Interviewer: The target is an HTH-like domain-containing protein from Eubacteriales, with this sequence: MTDMELAEILRSMYENARRNEAVCQVNLFGILYAKELQSSGCTIKHIVELSGIQSGYVSEISKGIKLSRYVVPRGDRE

The starting nanobody is: QVQLVESGGGLVQAGDSLRVSCAGSGFSSKIFRMGWFRQAPGKEREFVASIFSSGFTLYADSVRGRFTISRDNAESMMYLQMNSLKPEDTAVYYCAAADLKSLGYRGYFFGYYWGQGTQVTVSS

In silico complex, binder last:
């Protein structure tokens, strides 16, 4: 996956979050894309900058990456 | 259901400007992102630019500073203003749109609705 694809996904999850769940979605992005983020050669900071969300969210994505070792997201809720 | 129709392509010289347009119909009220992709002969389709319902925009490095994406208030039209065109910009340009159903928990990337494309040719 490219840095632009990851940034688009992050921005989409952030913008479309339910009320009061924006930070949750940023953390969930780290959980869902931990493998891609760790193998991409792109820094989390770079992805956050491309996505236009606050720089403080770098730590939330980092937490999500760490959580991915311990949790599995629930299935699609279409 | 959803239809996207590109227009405004053509043959231009290096350094020229061109504006391509995308007319959309059949959308639900949940279109949150629209964008442009391009495919040169013998190459894979690549991302060019996207615009979100918030007004936020993303650009590929190869076009940043030269191309501007925009959309009207009704979400029915999207434009790509292409300035300082180079021969390497030669491609079929595809309009794309994504709704909320294309962004699910199981789908960790987007699906797009696609137009048929418009040819842009930049001669040296």
């Amino acid at each position: 996956m490219t840095d632009m694809e990851l940034a688009e996904i992050l921005r989409s999850m952030y913008e479309n979050a339910r009320r009061n769940e924006a930070v949750c979605q940023v953390n969930l992005f780290g959980i869902l894309y931990a493998k891609e983020l760790q193998s991409s050669g792109c820094t989390i900071k770079h992805i956050v900058e491309l996505s236009g969300i606050q720089s403080g969210y770098v730590s939330e994505i980092s937490k999500g990456i760490k959580l991915s070792r311990y949790v599995v997201p629930r299935g699609d809720r279409e | 259901q959803v239809q996207l129709v590109e227009s405004g392509g053509g043959l231009v010289q290096a350094g020229d400007s061109l504006r391509v347009s995308c007319a959309g119909s059949g959308f639900s009220s949940k279109i949150f992102r629209m964008g442009w992709f391009r495919q040169a002969p013998g190459k894979e389709r690549e991302f060019v630019a996207s615009i979100f319902s918030s007004g936020f925009t993303l650009y590929a490095d190869s076009v940043r500073g030269r191309f501007t994406i925009s959309r009207d208030n009704a979400e029915s039209m999207m434009y790509l203003q292409m300035n300082s065109l180079k021969p390497e910009d030669t491609a079929v340009y595809y309009c794309a749109a994504a709704d909320l159903k294309s962004l699910g928990y199981r789908g960790y990337f987007f699906g797009y609705y696609w137009g048929q494309g418009t040819q842009v040719t930049v001669s040296s």

Designer: Every structure and outcome here is a computed prediction of the interface, not a laboratory measurement.

Interviewer: Numbering each chain sequentially, take the nanobody mutant F32N+F52Y+S54R. Phe32 rests on the target's Ser12 and Asn16, Phe52 covers its Glu8, Arg11, Ser12 and Glu15, and Ser54 hydrogen-bonds to that Glu15. Does binding get worse or better?

Designer: Worse, most likely. No reliable docked arrangement emerges. Making both phenylalanine sites more polar while enlarging a small hydrogen-bonding residue may spoil the fit against this helix.

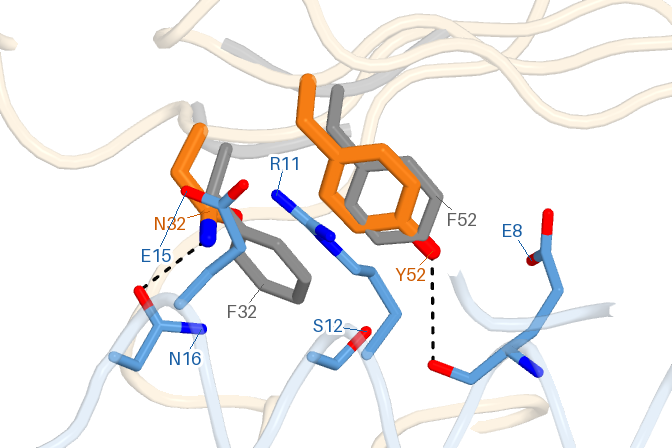
F52Y and F32N beside the target's Glu8, Arg11, Ser12, Glu15 and Asn16, with old side chains gray, new ones orange and target residues blue. Throughout, dashed lines are the polar contacts of just the one model drawn; a bond that most other predictions lack is treated as absent in the text.

Interviewer: In CDR3, Leu100 leans on the target's Asn16, Leu103 grazes it, and Phe109 makes a backbone hydrogen bond to the target's Tyr33. Would L100R+L103R+F109Y be a gain or a loss?

Designer: A large predicted gain, so this becomes the parent sequence. Arg100 hydrogen-bonds to the backbone of the target's Glu15, and Tyr109 settles against its Glu5 and Ile9. These contacts may outweigh Arg103 sitting near the target's like-charged Arg18, though no swap can be credited individually.

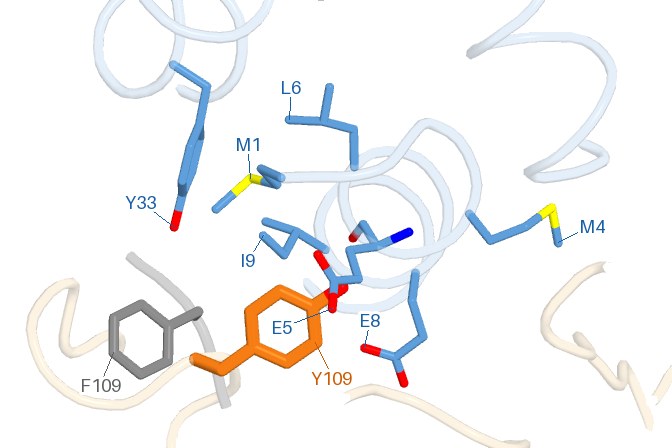
F109Y among target residues including Glu5, Ile9 and Tyr33.

Interviewer: My budget only covers mutants that improve binding. Does F32L+F56V+G104S qualify? Phe32 now touches the target's Ser12, Glu15 and Asn16, Phe56 lies against its Arg11, Ser51 and Gly52, and Gly104 brushes its Asp76.

Designer: It doesn't; predicted binding falls sharply, with no convincing complex. Valine may be too short to span the patch that Phe56 covers.

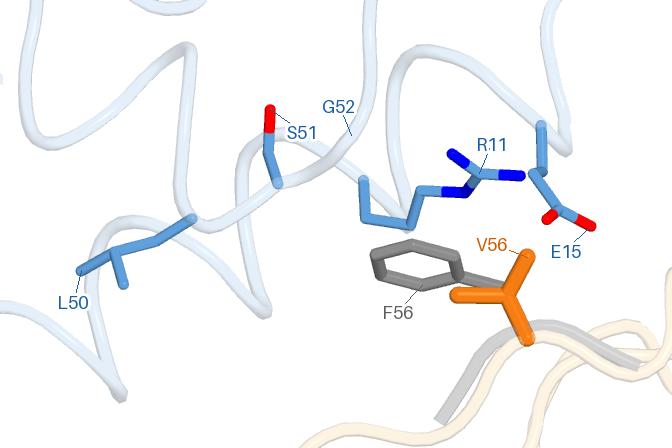
F56V overlaid on the parent pose, near the target's Arg11, Ser51 and Gly52.

Interviewer: Is S54V+F56E+Y59H worse or better? Ser54 hydrogen-bonds to the target's Arg11 and Glu15, Phe56 covers the same patch, and Tyr59 skims the target's Met4.

Designer: Much worse, most likely, and its placement is uncertain. Valine has no hydroxyl for those bonds. Glutamate could in principle pair with the target's Arg11, but it lacks the flat packing face of a ring.

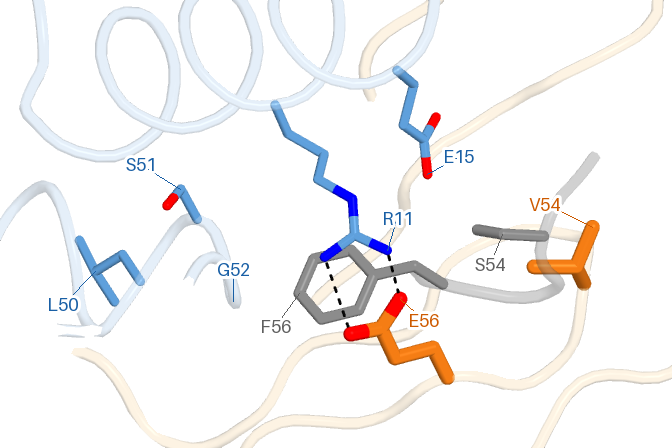
F56E and S54V with the target's Arg11, Glu15, Ser51 and Gly52.

Interviewer: And F56E+Y105M+F110V, gain or loss? Besides Phe56, it replaces Tyr105, which contacts the target's Asp76 and Glu78 and makes a backbone hydrogen bond to the former, and Phe110, which sits on the target's Ile9.

Designer: A heavy predicted loss, without a dependable pose. Three aromatic rings go at once, probably stripping packing surface from both CDR2 and CDR3.

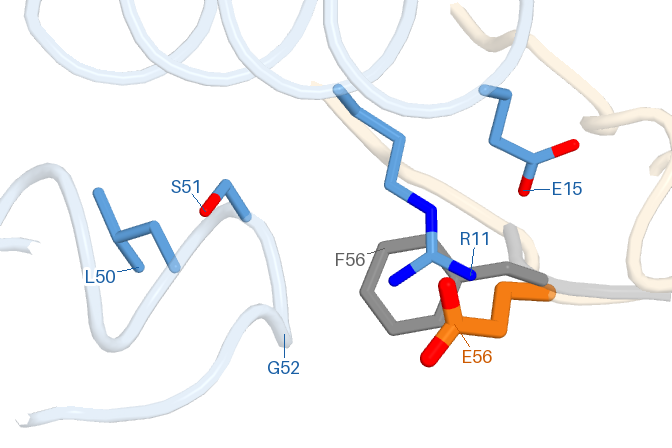
F56E overlaid on the parent pose, beside the target's Arg11, Ser51 and Gly52.

Interviewer: Does S28T+F32L+K101S earn a place in the budget? Ser28 and Lys101 have no lasting target contact, while Phe32 meets the target's Ser12, Glu15 and Asn16.

Designer: It does; predicted binding goes up, and this is the new parent sequence. Leu32 touches only the target's Asn16, and the other two positions still make no steady contact. The nanobody shifts: its Ser53 bonds to Glu15, its Leu58 reaches Leu50 and its Tyr108 reaches Leu28, while its Arg100 lets go of Glu15 and its Tyr109 of Glu5. The reseating may explain the gain. It also suggests F32L alone did not sink the earlier mutant containing it.

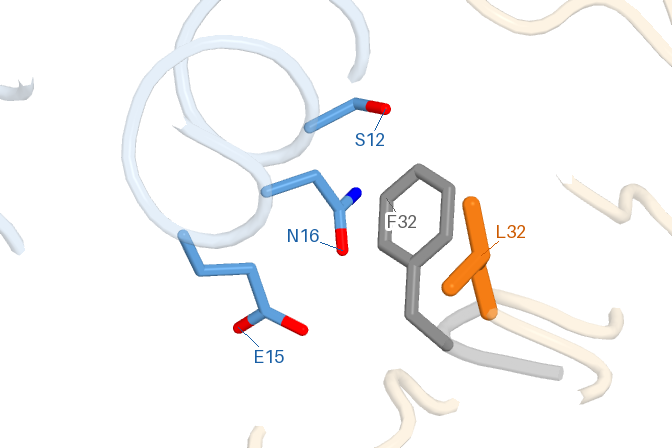
F32L beside the target's Ser12, Glu15 and Asn16.

Interviewer: None of Ala98, Ser102 and Gly104 holds a steady target contact. Is A98R+S102D+G104S worse or better?

Designer: Far worse, most likely, with no trustworthy docking. The contacts don't explain it; perhaps added bulk and charge, or losing a flexible glycine, reshapes CDR3.

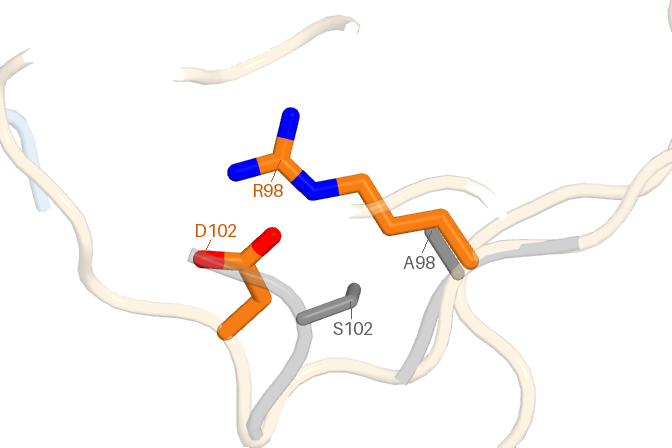
A98R and S102D, with no target residue close enough to draw.

Interviewer: Would L32G+R103S+Y105R be a gain or a loss? The nanobody's Leu32 sits on the target's Asn16, Arg103 grazes its Asp76, and Tyr105 lies against its Tyr33.

Designer: A predicted loss. Gly32 loses contact, although Ser103 hydrogen-bonds to the target's Asn16 and Arg105 forms a salt bridge with its Asp76. The pose moves, and the nanobody's Arg33 gives up its salt bridge to Glu8, while its Leu58 and Tyr108 leave the target's Leu50 and Leu28. The new polar contacts apparently cannot repay that.

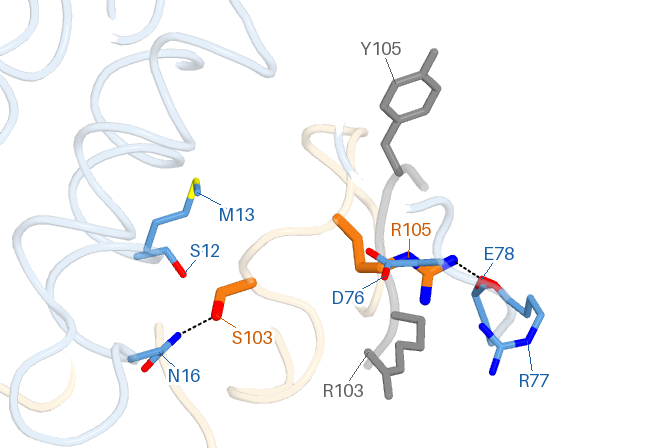
Y105R and R103S near the target's Ser12, Asn16, Asp76 and Glu78, with the parent overlaid on the new pose.

Interviewer: Is S50G+L58A+R103K worth funding? Ser50 hydrogen-bonds to the target's Glu8, Leu58 nestles among its Met4, Ala7, Glu8 and Leu50, and Arg103 is only just in reach of its Asp76.

Designer: No; predicted binding drops steeply, and no clear pose remains. Glycine removes the hydroxyl, and alanine probably leaves a largely hydrophobic patch unfilled.

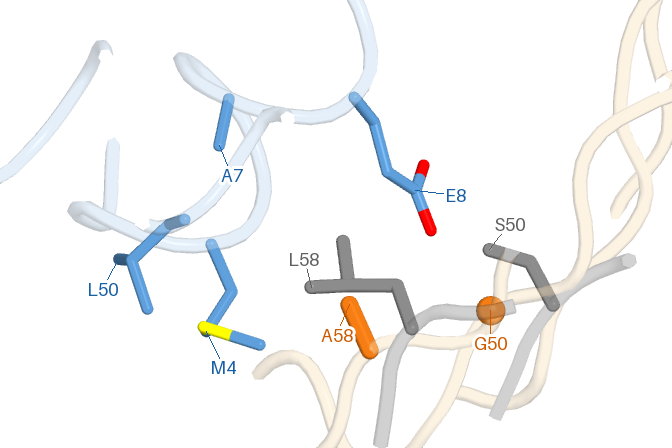
L58A and S50G with the target's Met4, Ala7, Glu8 and Leu50.

Interviewer: Worse or better with F56V+A98R+Y112F? Phe56 still covers the target's Arg11, Ser51 and Gly52, Ala98 has no stable partner, and Tyr112 both presses on and hydrogen-bonds to the target's Glu8.

Designer: Much worse, most likely, with the docking unresolved. Phenylalanine lacks the hydroxyl for that bond, but both other swaps appear in earlier losing mutants, so the blame can't be assigned.

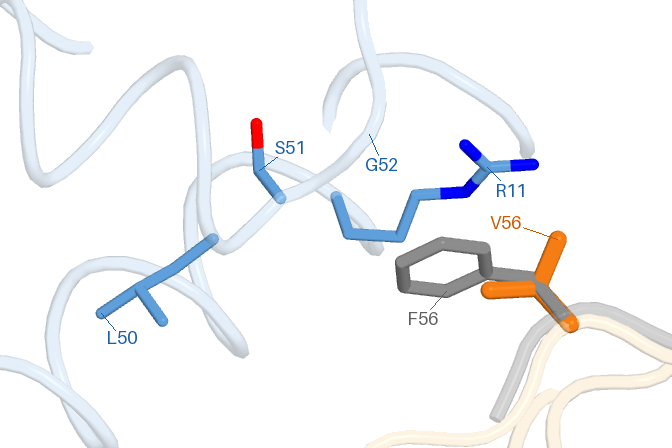
F56V overlaid on the parent pose, next to the target's Arg11, Leu50, Ser51 and Gly52.

Interviewer: The nanobody's Leu32 and Phe110 both touch the target's Asn16, and Tyr112 holds its Glu8. Is L32F+F110E+Y112W a gain or a loss?

Designer: A large predicted loss, with no credible complex. Earlier parent sequences accommodate Phe32, so I suspect the others: glutamate brings negative charge toward an already acidic helix, and tryptophan can't place a donor where the tyrosine hydroxyl sits.

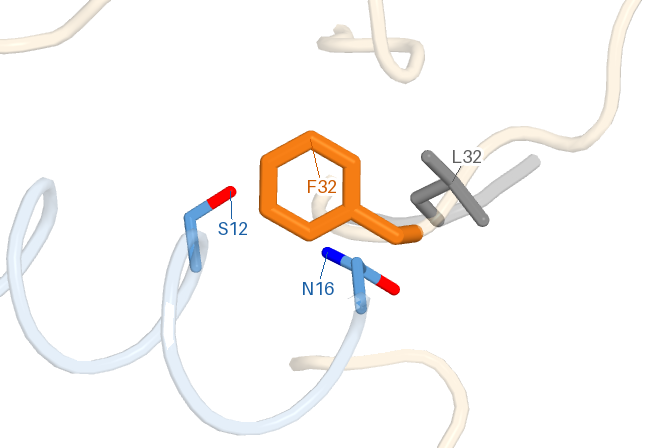
L32F overlaid on the parent pose, by the target's Ser12 and Asn16.

Interviewer: Does L32N+G107R+Y108L qualify for the budget? The nanobody's Leu32 contacts the target's Asn16, and Gly107 brushes its Asp76. Tyr108 lies against the target's Leu28, Leu32 and Pro73 and hydrogen-bonds to its Arg74 backbone.

Designer: It doesn't; predicted binding goes far down. Asn32 keeps its contact and Arg107 finds none, but Leu108 ends up at the target's Met1 and Glu5. The nanobody shifts, and its Phe47, Ser53 and Leu58 each lose a contact. That suggests the tyrosine helps anchor the whole arrangement.

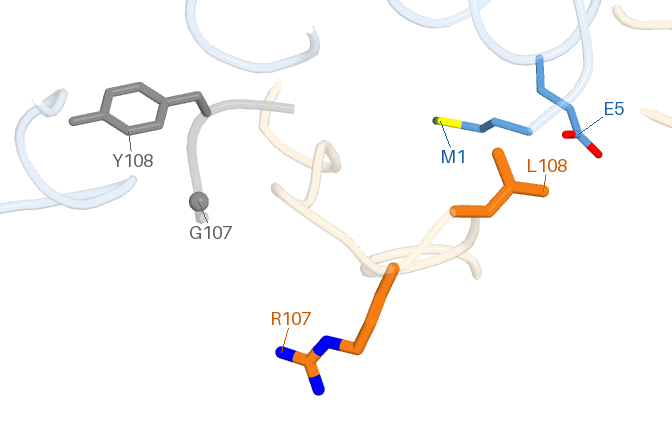
Y108L and G107R with the target's Met1 and Glu5, the parent overlaid on the new pose.

Interviewer: How about L58F+Y105T+F110L, worse or better? Leu58 fills the patch at the target's Met4, Ala7, Glu8 and Leu50, Tyr105 meets its Tyr33, and Phe110 its Asn16.

Designer: Far worse, most likely. Phe58 trades the target's Leu50 for its Arg11 and Ser51, Thr105 only skims the target, and Leu110 loses contact. In the shifted pose, the nanobody's Tyr108 releases Pro73 and Arg74, and its Asp61 nears the target's like-charged Asp3. A larger residue at 58 seemingly can't offset two missing CDR3 rings.

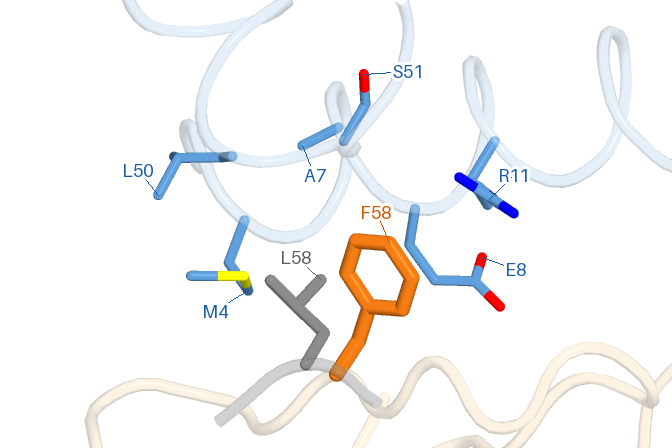
L58F among the target's Met4, Ala7, Glu8, Arg11, Leu50 and Ser51.

Interviewer: Gain or loss for R103N+R106S+Y109S? Arg103 grazes the target's Asp76, Arg106 hydrogen-bonds to the backbone of the target's Leu32, and Tyr109 covers its Ile9 and Ser12.

Designer: A predicted loss. None of the replacements keeps a steady contact, probably because they are too short. The pose shifts and the nanobody's Phe110 picks up Ile9, apparently without making up the difference.

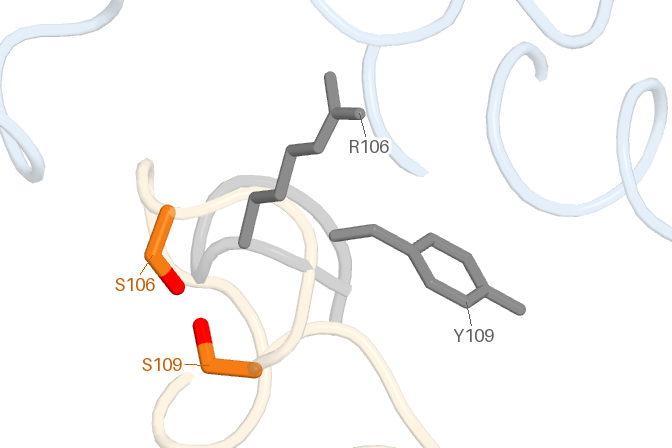
Y109S and R106S, with the parent overlaid on the new pose and no target residue close enough to draw.

Interviewer: Should I pay for Y59G+Y108T+Y109L? Tyr59 skims the target's Met4, Tyr108 spans its Leu28, Leu32, Pro73 and Arg74, and Tyr109 lies on its Ile9 and Ser12.

Designer: No; predicted binding goes down. Gly59 remains marginal, Thr108 only brushes the target's Leu32 and Tyr33, and Leu109 has no lasting contact. Even a hydrophobic leucine fails to hold on at 109, hinting that ring shape and reach matter.

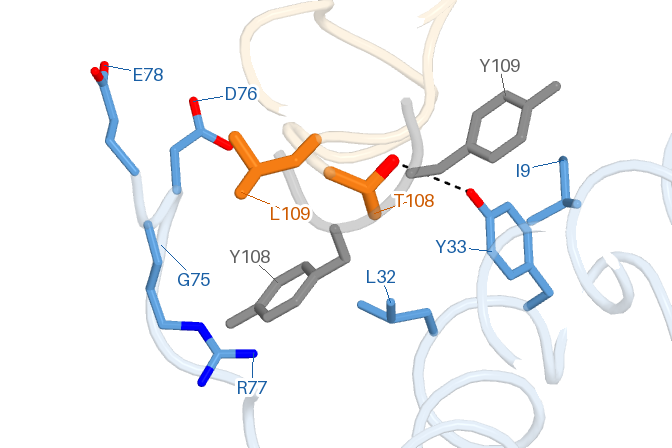
Y108T and Y109L near target residues including Ile9, Leu32 and Tyr33.

Interviewer: Is S50Y+Y108V+F110Y worse or better? Ser50 bonds to the target's Glu8, Tyr108 occupies the site by its Leu28 and Pro73, and Phe110 touches its Asn16.

Designer: Much worse, most likely, with no settled pose. Tyrosine probably crowds the space that serine fits at 50, while valine offers neither the reach nor the hydroxyl of Tyr108.

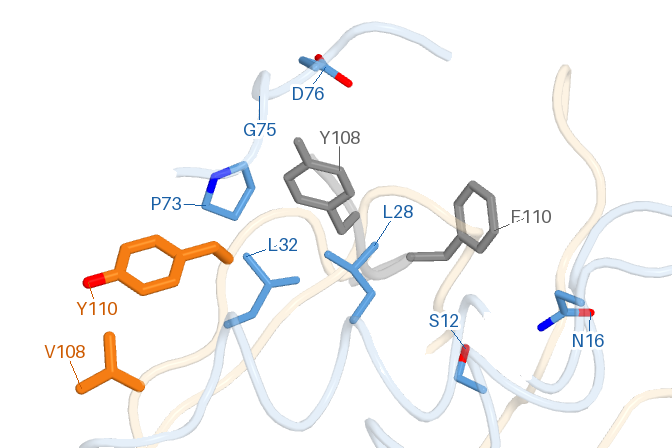
Y108V and F110Y overlaid on the parent pose, with the target's Asn16, Leu28, Leu32 and Pro73.

Interviewer: Would F52N+L58D+Y108F be a gain or a loss? Phe52 covers the target's Glu8, Arg11, Ser12 and Glu15, Leu58 sits between its Met4 and Leu50, and Tyr108 rests by its Leu28 and bonds to its Arg74 backbone.

Designer: A large predicted loss, with no reliable docking. Asparagine gives up a broad packing surface, aspartate puts charge on a hydrophobic patch beside the target's Glu8, and phenylalanine drops the hydroxyl. Any of these could contribute.

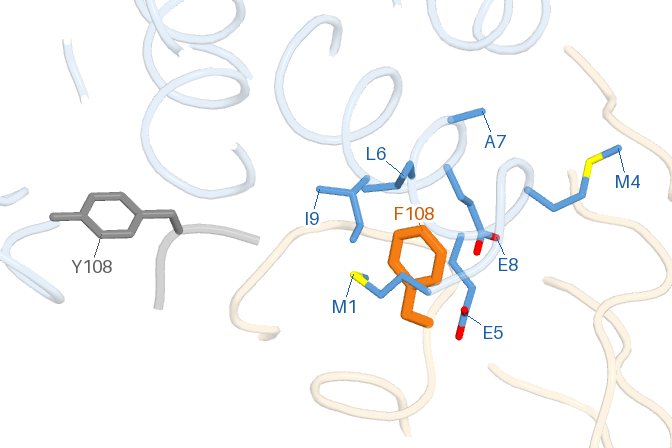
Y108F overlaid on the parent pose, with target residues including Met1, Met4, Glu5 and Ile9.

Interviewer: Which design comes out best overall?

Designer: The one carrying L100R+L103R+F109Y and S28T+F32L+K101S. It is predicted to bind far better than the start, with a confidently modelled interface: QVQLVESGGGLVQAGDSLRVSCAGSGFTSKILRMGWFRQAPGKEREFVASIFSSGFTLYADSVRGRFTISRDNAESMMYLQMNSLKPEDTAVYYCAAADRSSRGYRGYYFGYYWGQGTQVTVSS

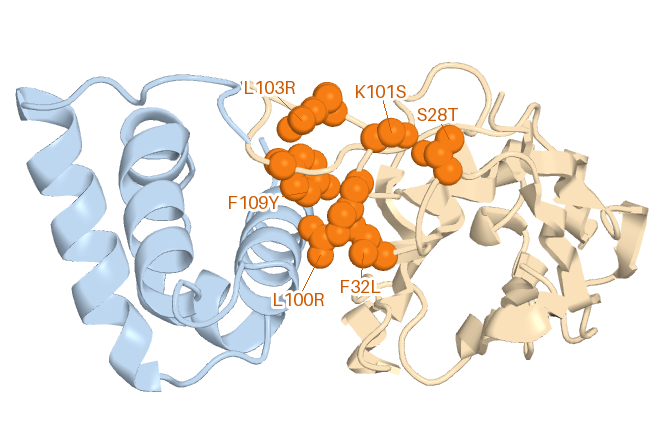
The final complex, with the target pale blue, the nanobody pale orange and side chains that differ from the start as orange spheres.

Interviewer: What does this target want from a binder?

Designer: The predictions favor polar partners for the charged face of its first helix, surrounded by hydrophobic packing. The target's Glu8 is held by the nanobody's Arg33, Ser50 and Tyr112, and its Glu15 by the small hydroxyl side chains of Ser53 and Ser54. On the nanobody, rings at 52 and 56 flank the target's Arg11, while Phe47 and Leu58 cover its Met4.

In CDR3, they favor tyrosine at 108 for the target's Leu28, Leu32, Pro73 and Arg74 backbone, tyrosine at 109 for its Ile9, rings at 105 and 110, and arginine at 106 to reach its backbone. Leucine suffices at the nanobody's position 32.

They disfavor shrinking those rings, putting acids at 56, 58 or 110, removing the hydroxyls around the target's Glu8, and chasing a new salt bridge at the expense of established contacts. Even CDR3 positions without contacts deserve care. Since the swaps always come in groups, each preference is an inference.